The target was a RICIN domain-containing protein from Streptomyces fuscigenes, possibly just one domain of it. Its site consisted mostly of loops, with a few strand residues.

Target sequence: MSGSPQALGHILPAGTDSGAPATSAARRPGSPAQKQPAPRPGSRESTGKITGPGNVHMCLGAVGTGDQAPAGTAVELLHCSHSERLQWTMRADHTVRALGKCLDVVGAGLENNSKLQLSTCAGTDGERWAPTPDGSLQNPRSRRCLDDPAAATDIGTRVQIYDCNGLYTQHWSTPRIP

Starting antibody Fv: VH: QVQLTESGPGLVAPSQSLSITCTVSGFSLTDYHVHWVRQPPGKGLEWLVVILSDGKKYYNSALKSRLSISKDNSKSQVFLKMNSLQTDDTAMYYCARLPPFDYWGQGTTLTVSS VL: DIELTQSPATLSVTPGDSVSLSCRASQSVYRALHWYQQKSHESPRLLIKYATTLESGIPSRFSGSGSGTDFTLSINSVETEDFGMYFCQQNLAYPLTFGGGTKLEIK

Backbone model:
């Protein structure tokens, strides 16, 4: 009964995060049987692609290759593929994660046009993203939204934060959190 | 059920002000943007203004000096005010949520006439 | 302001015909273009969003195509309930704008 994605409300308990598993390979020792799992059908996180405004073939992604990324790795619009670098987990703690790291604003920036990167998840408001029904992702620290600058469809476009405006450039398709 | 309903004065004299209310149900104004759009008789649609879920506002610049928008989240109401009405402000006034506009009210008619 | 120009202004057809309605933008709106139907004495109804995506509950005889500046709404085998006005609308930039509309009428 390890997390399966399922749909339910907007109550997102503060999740646990951070920390590589200990050496107990293959095993995730959890509290007895209830905790991670209290009956469900609800997964508290969902994993999948985040696609750019109006184009399902452009995916938000961590720049580079392989299955690991250091903190500071840039986040751009890339061709969608099965790469792990395009797989984002929407977590109950409101973090958005790829490769074990958190989507965050470079340099703790608050201003329009500040670019995004992967950061070590530290529990700050800078790494939280609140989804809205119009497809926007709001960053509480900056009070700005994830933005596709100039509606770019070019591979390698650095995504940014910008004043939340309800326009097409801020409408993302994300994995749904049940 | 998602529903938007406009209510307004119907008939107003030139130079007076319009006040119309959009009452919504089935969704929260803290989650959705609400727009005002008007349609003169027999003519096309003209976008007027939006109030975003977070309270930010954007106006059609051609009308900005005469428009104001506000909302009361707890009453599920959005308010449009337009000053200095003239006869060419005669139209059906709609509220709608989100672009793309997935739900519209039924509209309320404003006639500006002496 | 981004101007949307629809053509033709009026299209007279018989039920069963297939038709295409055009919307042209004065500058690229990418895929930020949506289509609405408005029947007589009714509010507009969303048909197509983001140029090509059919809104839930809309019959599959409706389809949208295009990107950038040139967009088309197609109705395959028009039914009697399809007669009315059709508008395109962009949300790339404020002010949001609509096209002037195409009237689809029975011949």
């Amino acid at each position: 009964m390890s997390g399966s994605p399922q749909a339910l409300g907007h109550i997102l308990p503060a999740g646990t995060d951070s920390g590589a598993p200990a050496t107990s390979a293959a095993r995730r020792p959890g509290s007895p049987a209830q905790k991670q799992p209290a009956p469900r059908p609800g997964s508290r996180e969902s994993t999948g692609k985040i696609t750019g405004p109006g184009n399902v073939h452009m995916c938000l992604g961590a720049v580079g290759t392989g299955d690991q990324a250091p903190a500071g790795t840039a986040v751009e619009l890339l061709h969608c593929s099965h790469s792990e670098r395009l797989q984002w987990t929407m977590r109950a703690d409101h973090t958005v994660r790829a490769l074990g790291k958190c989507l965050d604003v470079v340099g703790a920036g608050l201003e329009n046009n500040s670019k995004l990167q992967l950061s070590t998840c530290a529990g700050t408001d800078g790494e939280r993203w609140a989804p809205t029904p119009d497809g926007s992702l709001q960053n509480p620290r900056s009070r700005r939204c994830l933005d596709d600058p100039a509606a770019a469809t070019d591979i390698g476009t650095r995504v940014q934060i910008y004043d939340c405006n309800g326009l097409y450039t801020q409408h993302w398709s994300t994995p749904r959190i049940p | 059920q998602v529903q938007l309903t406009e209510s307004g004065p119907g008939l107003v004299a030139p130079s007076q002000s319009l006040s119309i209310t959009c009452t919504v149900s089935g969704f929260s104004l803290t989650d959705y943007h609400v727009h005002w759009v008007r349609q003169p008789p027999g003519k096309g649609l003209e976008w007027l203004v939006v109030i975003l879920s977070d309270g930010k506002k954007y106006y059609n610049s051609a009308l900005k000096s005469r428009l104001s928008i506000s909302k009361d989240n707890s009453k599920s109401q959005v308010f449009l005010k337009m000053n200095s009405l003239q006869t060419d402000d005669t139209a059906m006034y709609y509220c709608a949520r989100l672009p793309p506009f997935d739900y519209w009210g039924q509209g309320t008619t404003l006639t500006v006439s002496s | 302001d981004i101007e949307l120009t629809q053509s033709p202004a009026t299209l007279s057809v018989t039920p069963g015909d297939s038709v295409s309605l055009s919307c042209r933008a004065s500058q690229s709106v990418y895929r930020a273009l949506h289509w609405y139907q408005q029947k007589s004495h009714e509010s507009p109804r969303l048909l197509i969003k983001y140029a090509t995506t059919l809104e839930s509950g809309i019959p599959s005889r409706f389809s949208g195509s295009g990107s950038g500046t040139d967009f088309t709404l197609s109705i395959n085998s028009v039914e009697t309930e399809d007669f009315g006005m059709y508008f395109c609308q962009q949300n790339l930039a404020y002010p949001l704008t609509f096209g002037g509309g195409t009237k689809l009428e029975i011949k």

Numbering is sequential along each chain. H: and L: mark the antibody's heavy and light chains, and unprefixed residues belong to the target. Every structure and outcome here was computed, and none was measured in a lab.

The first design changed H:Pro99 to Tyr and L:Arg31 to Ile. The proline had grazed Gly166 and His171, while the arginine lay against Gly54 and Tyr168. The modelled interaction got weaker than at the start. H:Tyr99 met His171 and L:Ile31 met Asn55, Val56 and Tyr168, but the antibody shifted and H:Leu98 left Asp134, which may have outweighed those gains.

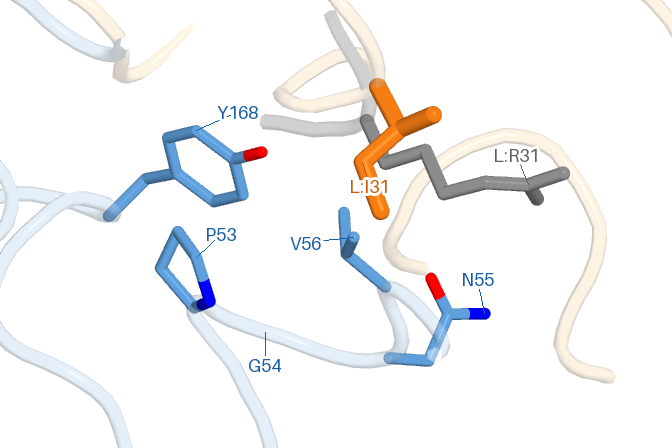
L:Arg31 to Ile near Gly54, Asn55, Val56 and Tyr168, with the old side chain gray, the new one orange and target residues blue. Only one of the repeated predictions is pictured each time, with dashes for its possible hydrogen bonds; the description keeps to bonds found in a majority of the models.

Again from the start, H:Pro99 to Lys and L:Arg31 to Met were combined with L:Tyr94 to Ala. That tyrosine had hydrogen-bonded to the Asn165 backbone and rested on Leu167. The set was computed to be very unfavorable, with no reliable placement of the antibody. Alanine was perhaps too small to cover Leu167.

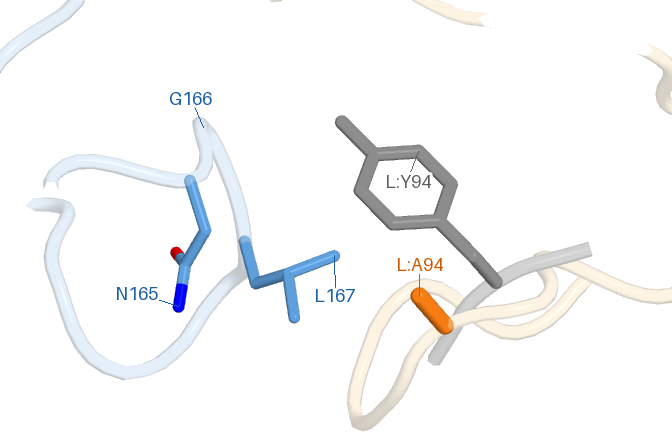
L:Tyr94 to Ala near Asn165, Gly166 and Leu167.

H:Ser53 to Phe and L:Tyr30 to Lys replaced a serine without a steady partner and a tyrosine lying on Ala151. The modelled interaction got stronger, making this the best design so far. In a shifted pose, H:Phe53 covered Thr132 and Gln138, while L:Lys30 only skimmed Ala150, Ala151 and Tyr168. The ring's new packing was a plausible cause, though neither substitution was tested alone.

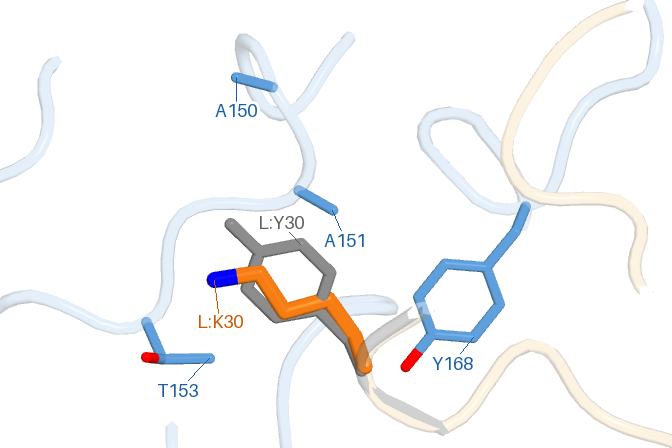
L:Tyr30 to Lys near Ala150, Ala151 and Tyr168, with the old binder laid onto the new pose.

Next came H:Phe53 to Pro, L:Tyr50 to Gly and L:Leu92 to Gly. H:Phe53 had covered Thr132 and Gln138, L:Tyr50 had packed against Tyr168 and hydrogen-bonded to His171, and L:Leu92 had brushed Ala151 and Leu167 through Thr169. The combination was predicted to be very harmful and gave no trustworthy pose, probably because both chains lost so much contact surface.

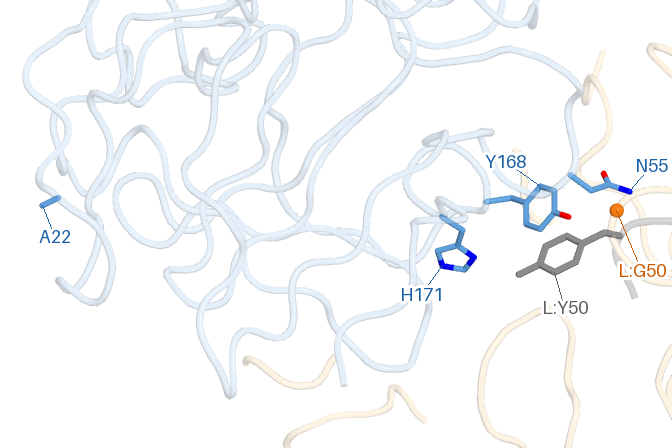
L:Tyr50 to Gly near Asn55, Tyr168 and His171.

Another design made H:Tyr32 to Thr, L:Leu92 to Arg and L:Ala93 to Leu. The tyrosine had rested on Pro133, and both light-chain residues had lightly touched Leu167. The result was computed to be unfavorable. L:Arg92 reached Ala151 and L:Leu93 added little, while H:Thr32 scarcely met Pro133. H:His33 also lost its packing on Asp134, and H:Tyr58 its hydrogen bond to the Cys164 backbone, suggesting a loosened heavy chain.

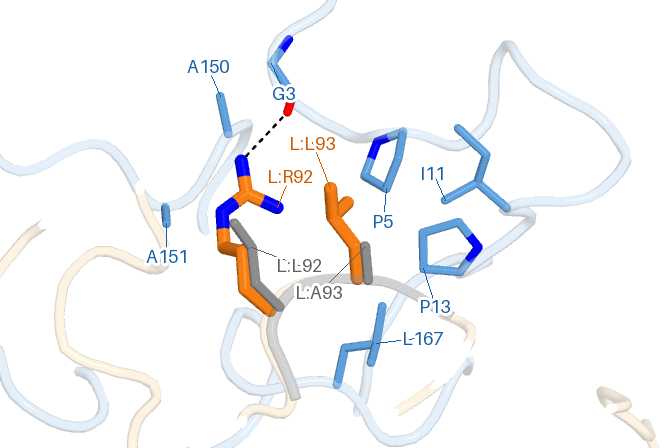
L:Leu92 to Arg and L:Ala93 to Leu near Ala150, Ala151 and Leu167, with the old binder laid onto the new pose.

L:Lys30 to Glu and L:Leu96 to Tyr altered residues in faint contact, the lysine with Ala150, Ala151 and Tyr168, the leucine with Leu167. The modelled interaction got far weaker, and no dependable pose emerged. Such light contacts did not explain the loss, though charge reversal or crowding by the ring might have.

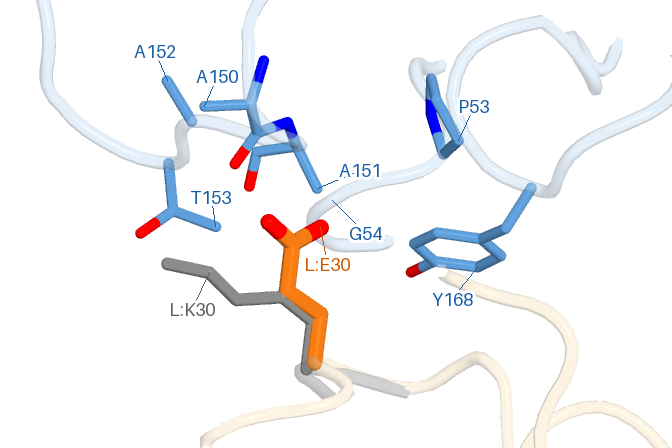
L:Lys30 to Glu near Ala150, Ala151 and Tyr168, with the variant laid onto the earlier design's pose.

H:Phe53 to Leu replaced the ring over Thr132 and Gln138, alongside L:Thr52 to Tyr at a position with no steady contact. The pair was predicted to be harmful. H:Leu53 found no lasting partner and L:Tyr52 just grazed Val56. As the antibody moved, H:His33 let go of Asp134 and H:Tyr58 of Cys164. Leucine apparently lacked the ring's reach.

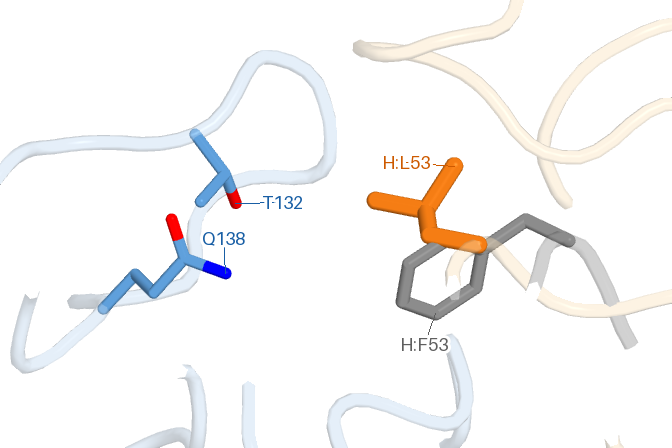
H:Phe53 to Leu near Thr132 and Gln138.

Three tyrosines were then exchanged: H:Tyr32 to Phe over Pro133, L:Tyr50 to Pro by Tyr168 and His171, and L:Tyr94 to Trp by Asn165 and Leu167. This was computed to be highly unfavorable, leaving the pose uncertain. Proline could not supply the hydrogen bond to His171, and tryptophan may have been too bulky.

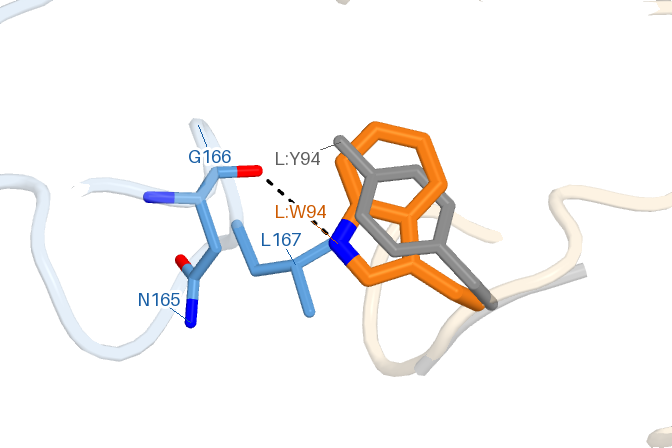
L:Tyr94 to Trp near Asn165, Gly166 and Leu167.

The following design carried L:Arg31 to Ala, L:Thr53 to Ser and L:Tyr94 to Ile. The arginine had lain on Tyr168, the threonine had no steady partner, and the tyrosine had engaged Asn165 and Leu167. The set was predicted to be helpful and became the best design so far. L:Ala31 kept Tyr168, and L:Ile94 kept Leu167 but gave up Asn165. In the shifted pose, L:Ser53 and the L:Tyr50 backbone hydrogen-bonded to Asn55, and L:Tyr50 also packed against Gly54 and Asn55. Smaller side chains may have let the light chain settle onto that loop.

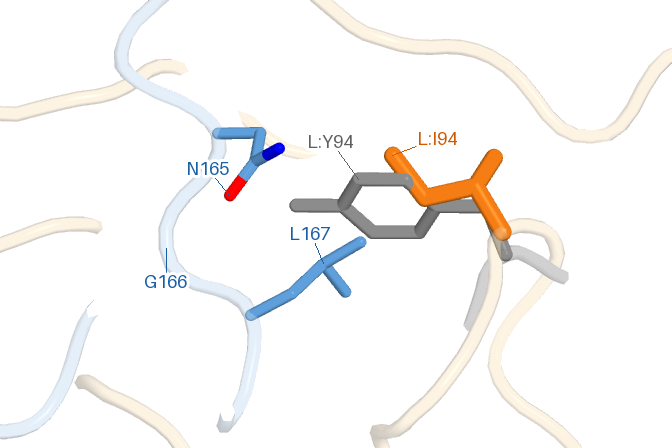
L:Tyr94 to Ile near Asn165, Gly166 and Leu167.

On that background came H:Pro99 to Thr and L:Leu92 to Ile. The proline had brushed Gly166 and His171, and the leucine Ala151 and Leu167 through Thr169. The modelled interaction got stronger, and both substitutions were carried forward. H:Thr99 remained marginal, but with the pose adjusted, L:Ile92 packed against Ala151 and Tyr168, and L:Lys30 against Tyr168. Isoleucine's branch near the backbone possibly fitted this nonpolar patch better.

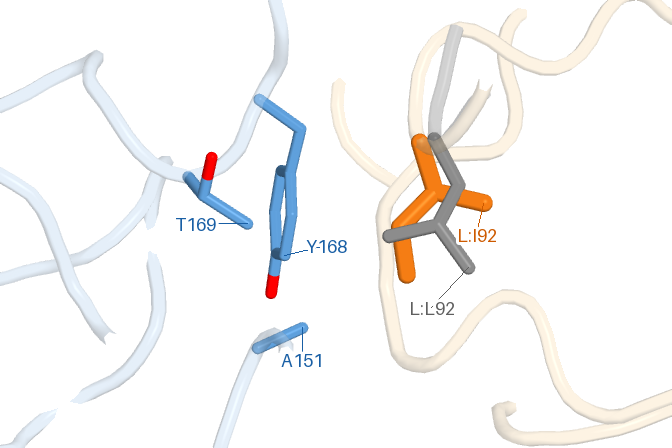
L:Leu92 to Ile near Ala151, Tyr168 and Thr169.

H:Phe53 to Glu, H:Tyr58 to Phe and L:Ala32 to Val were tried together. H:Phe53 had covered Thr132 and Gln138, H:Tyr58 had hydrogen-bonded to the Cys164 backbone while lying on Asn165, and L:Ala32 had sat against Tyr168. They were computed to be very unfavorable, with no credible pose. A charge replacing a ring, a missing hydroxyl or crowding at Tyr168 could each have contributed.

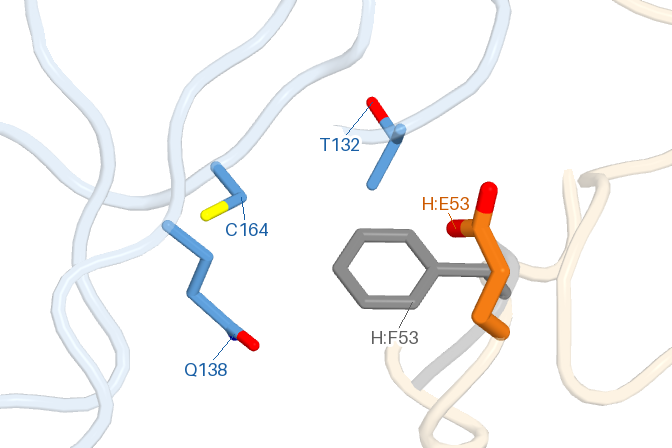
H:Phe53 to Glu near Thr132, Gln138 and Cys164, with the variant laid onto the earlier design's pose.

H:His33 to Tyr and L:Ile92 to Met changed the hydrogen-bond partner of Asp134 and a residue resting on Ala151 and Tyr168. The modelled interaction got weaker. Yet H:Tyr33 kept the bond and added packing on Asp134 and Gly166, and L:Met92 kept both neighbors, so the contacts left this result unexplained.

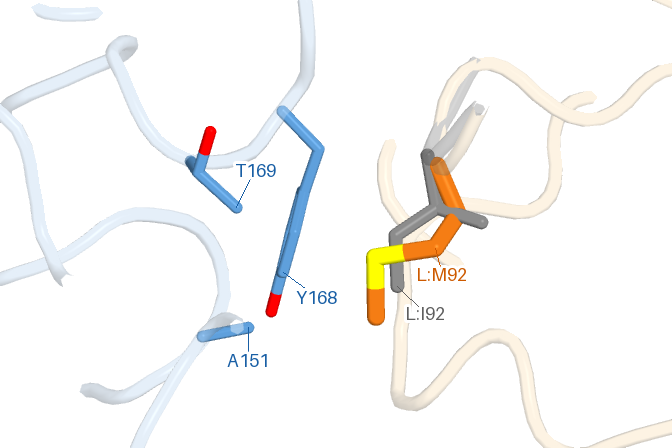
L:Ile92 to Met near Ala151, Tyr168 and Thr169, with the old binder laid onto the new pose.

A further design paired H:Tyr58 to Thr, beside Cys164 and Asn165, with L:Ile92 to Phe, beside Ala151 and Tyr168. It was predicted to be very harmful. The antibody moved, H:Thr58 made no steady contact, and L:Phe92 held only Ala151, while L:Lys30 also left Tyr168. Threonine was probably too short, and phenylalanine perhaps too large.

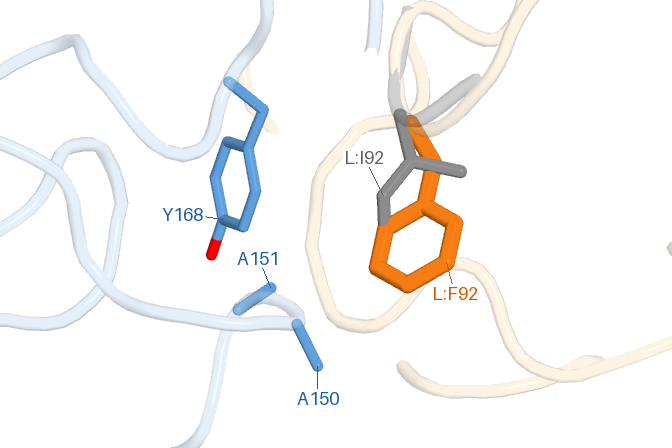
L:Ile92 to Phe near Ala150, Ala151 and Tyr168, with the old binder laid onto the new pose.

H:Asp54 to Ser, H:Tyr58 to Phe and L:Tyr50 to Asp replaced side chains hydrogen-bonded to Gln138, the Cys164 backbone and His171, respectively. The modelled interaction got much weaker. Those bonds vanished as the pose changed, although H:Phe58 stayed on Asn165. L:Asp50 held Gly54 and Asn55, adding a bond to the Asn55 backbone, but it, L:Lys30 and L:Ile92 all lost their packing on Tyr168. The extra bond seemingly could not compensate.

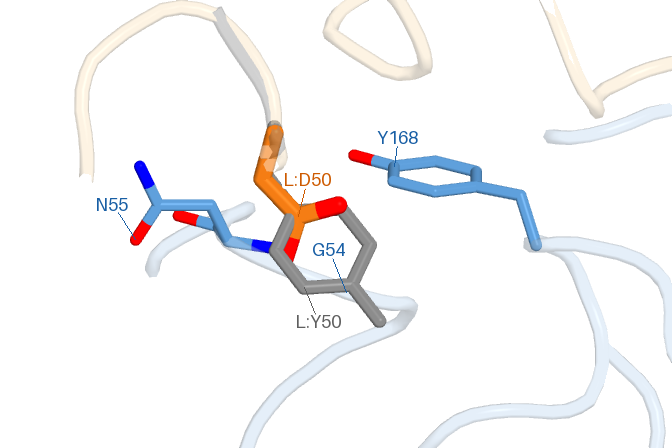
L:Tyr50 to Asp near Gly54, Asn55 and Tyr168, with the old binder laid onto the new pose.

Then came H:Tyr58 to Arg, H:Thr99 to His and L:Ile94 to Tyr. The old residues had respectively engaged Cys164 and Asn165, grazed Gly166 and His171, and rested on Leu167. The design was computed to be highly unfavorable. In a shifted pose, H:His99 and L:Tyr94 hydrogen-bonded to the backbones of Gly166 and Asn165, and H:Lys56 formed a salt bridge with Asp163. However, H:Arg58 hardly reached Asn165, H:Leu52 left Cys164 and H:Asp54 left Gln138, so dislodging CDR-H2 likely cost more than was gained.

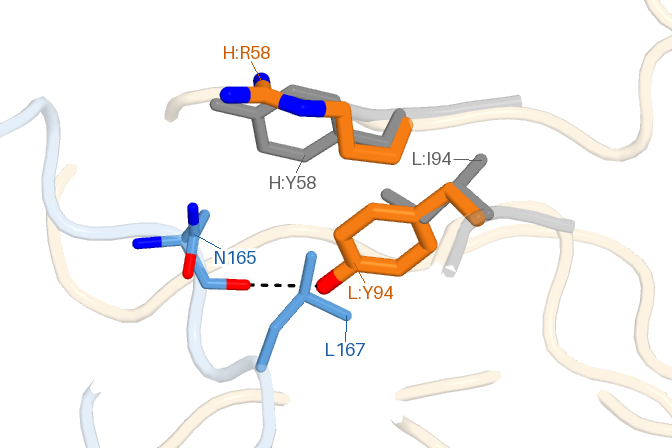
L:Ile94 to Tyr and H:Tyr58 to Arg near Asn165 and Leu167, with the old binder laid onto the new pose.

H:Asp31 to Glu, over Pro133, was combined with L:Tyr50 to Val and L:Ser53 to Glu. The tyrosine had spanned Gly54, Asn55, Tyr168 and His171, and the serine had hydrogen-bonded to Asn55. These substitutions were predicted to be harmful. H:Glu31 stayed on Pro133, but L:Val50 kept only Tyr168 and L:Glu53 merely brushed Asn55. Losing the hold on the Asn55 loop and His171 was the likely reason.

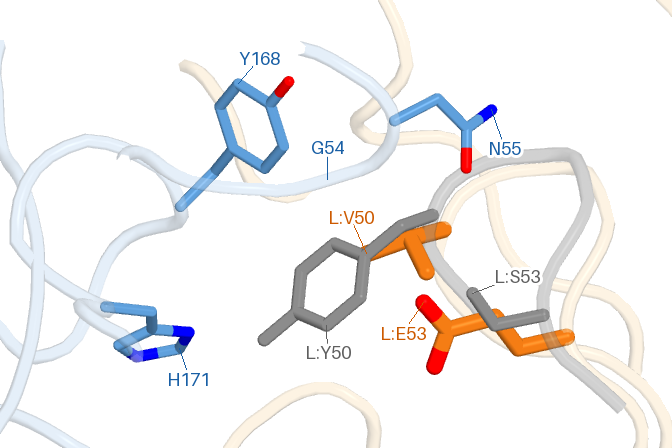
L:Tyr50 to Val and L:Ser53 to Glu near Gly54, Asn55, Tyr168 and His171.

The best design overall carried H:Ser53 to Phe, H:Pro99 to Thr, L:Tyr30 to Lys, L:Arg31 to Ala, L:Thr53 to Ser, L:Leu92 to Ile and L:Tyr94 to Ile. Its modelled interaction was far stronger than at the start, and its interface was predicted with confidence.

Final sequence: VH: QVQLTESGPGLVAPSQSLSITCTVSGFSLTDYHVHWVRQPPGKGLEWLVVILFDGKKYYNSALKSRLSISKDNSKSQVFLKMNSLQTDDTAMYYCARLTPFDYWGQGTTLTVSS VL: DIELTQSPATLSVTPGDSVSLSCRASQSVKAALHWYQQKSHESPRLLIKYATSLESGIPSRFSGSGSGTDFTLSINSVETEDFGMYFCQQNIAIPLTFGGGTKLEIK

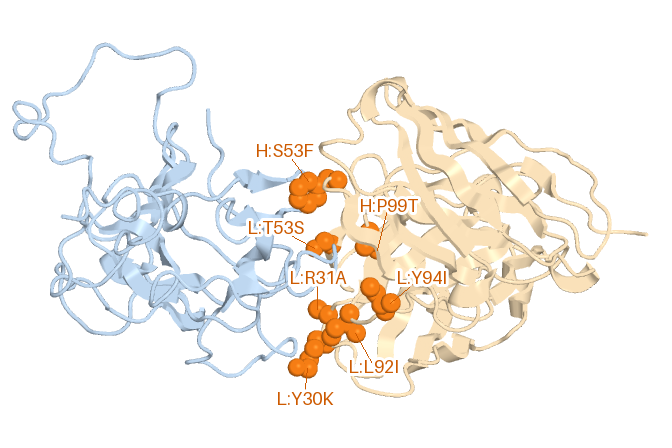
The whole final complex, with the target pale blue, the binder pale orange and side chains that differ from the start as orange spheres.

For the light chain, the predictions favored enclosing Tyr168 with L:Lys30, small L:Ala31 and L:Ala32, aromatic L:Tyr50 and branched L:Ile92, along with a backbone hydrogen bond from L:Asn91. L:Tyr50 also linked His171 to the Asn55 loop, where the small hydroxyl side chains of L:Thr52 and L:Ser53 bonded to Asn55. A medium-sized nonpolar residue at L:94 suited Leu167.

For the heavy chain, they favored an aromatic ring at H:53 over Thr132 and Gln138, and a tyrosine at H:58 reaching Asn165 and the Cys164 backbone. H:Tyr32 covered Pro133, while polar H:His33 and H:Asp54 bonded to Asp134 and Gln138. Every design that replaced L:Tyr50, H:Phe53 or H:Tyr58 was computed to be unfavorable, though always with other substitutions present. The predictions thus argued against removing those rings, or trading established contacts for new ones elsewhere.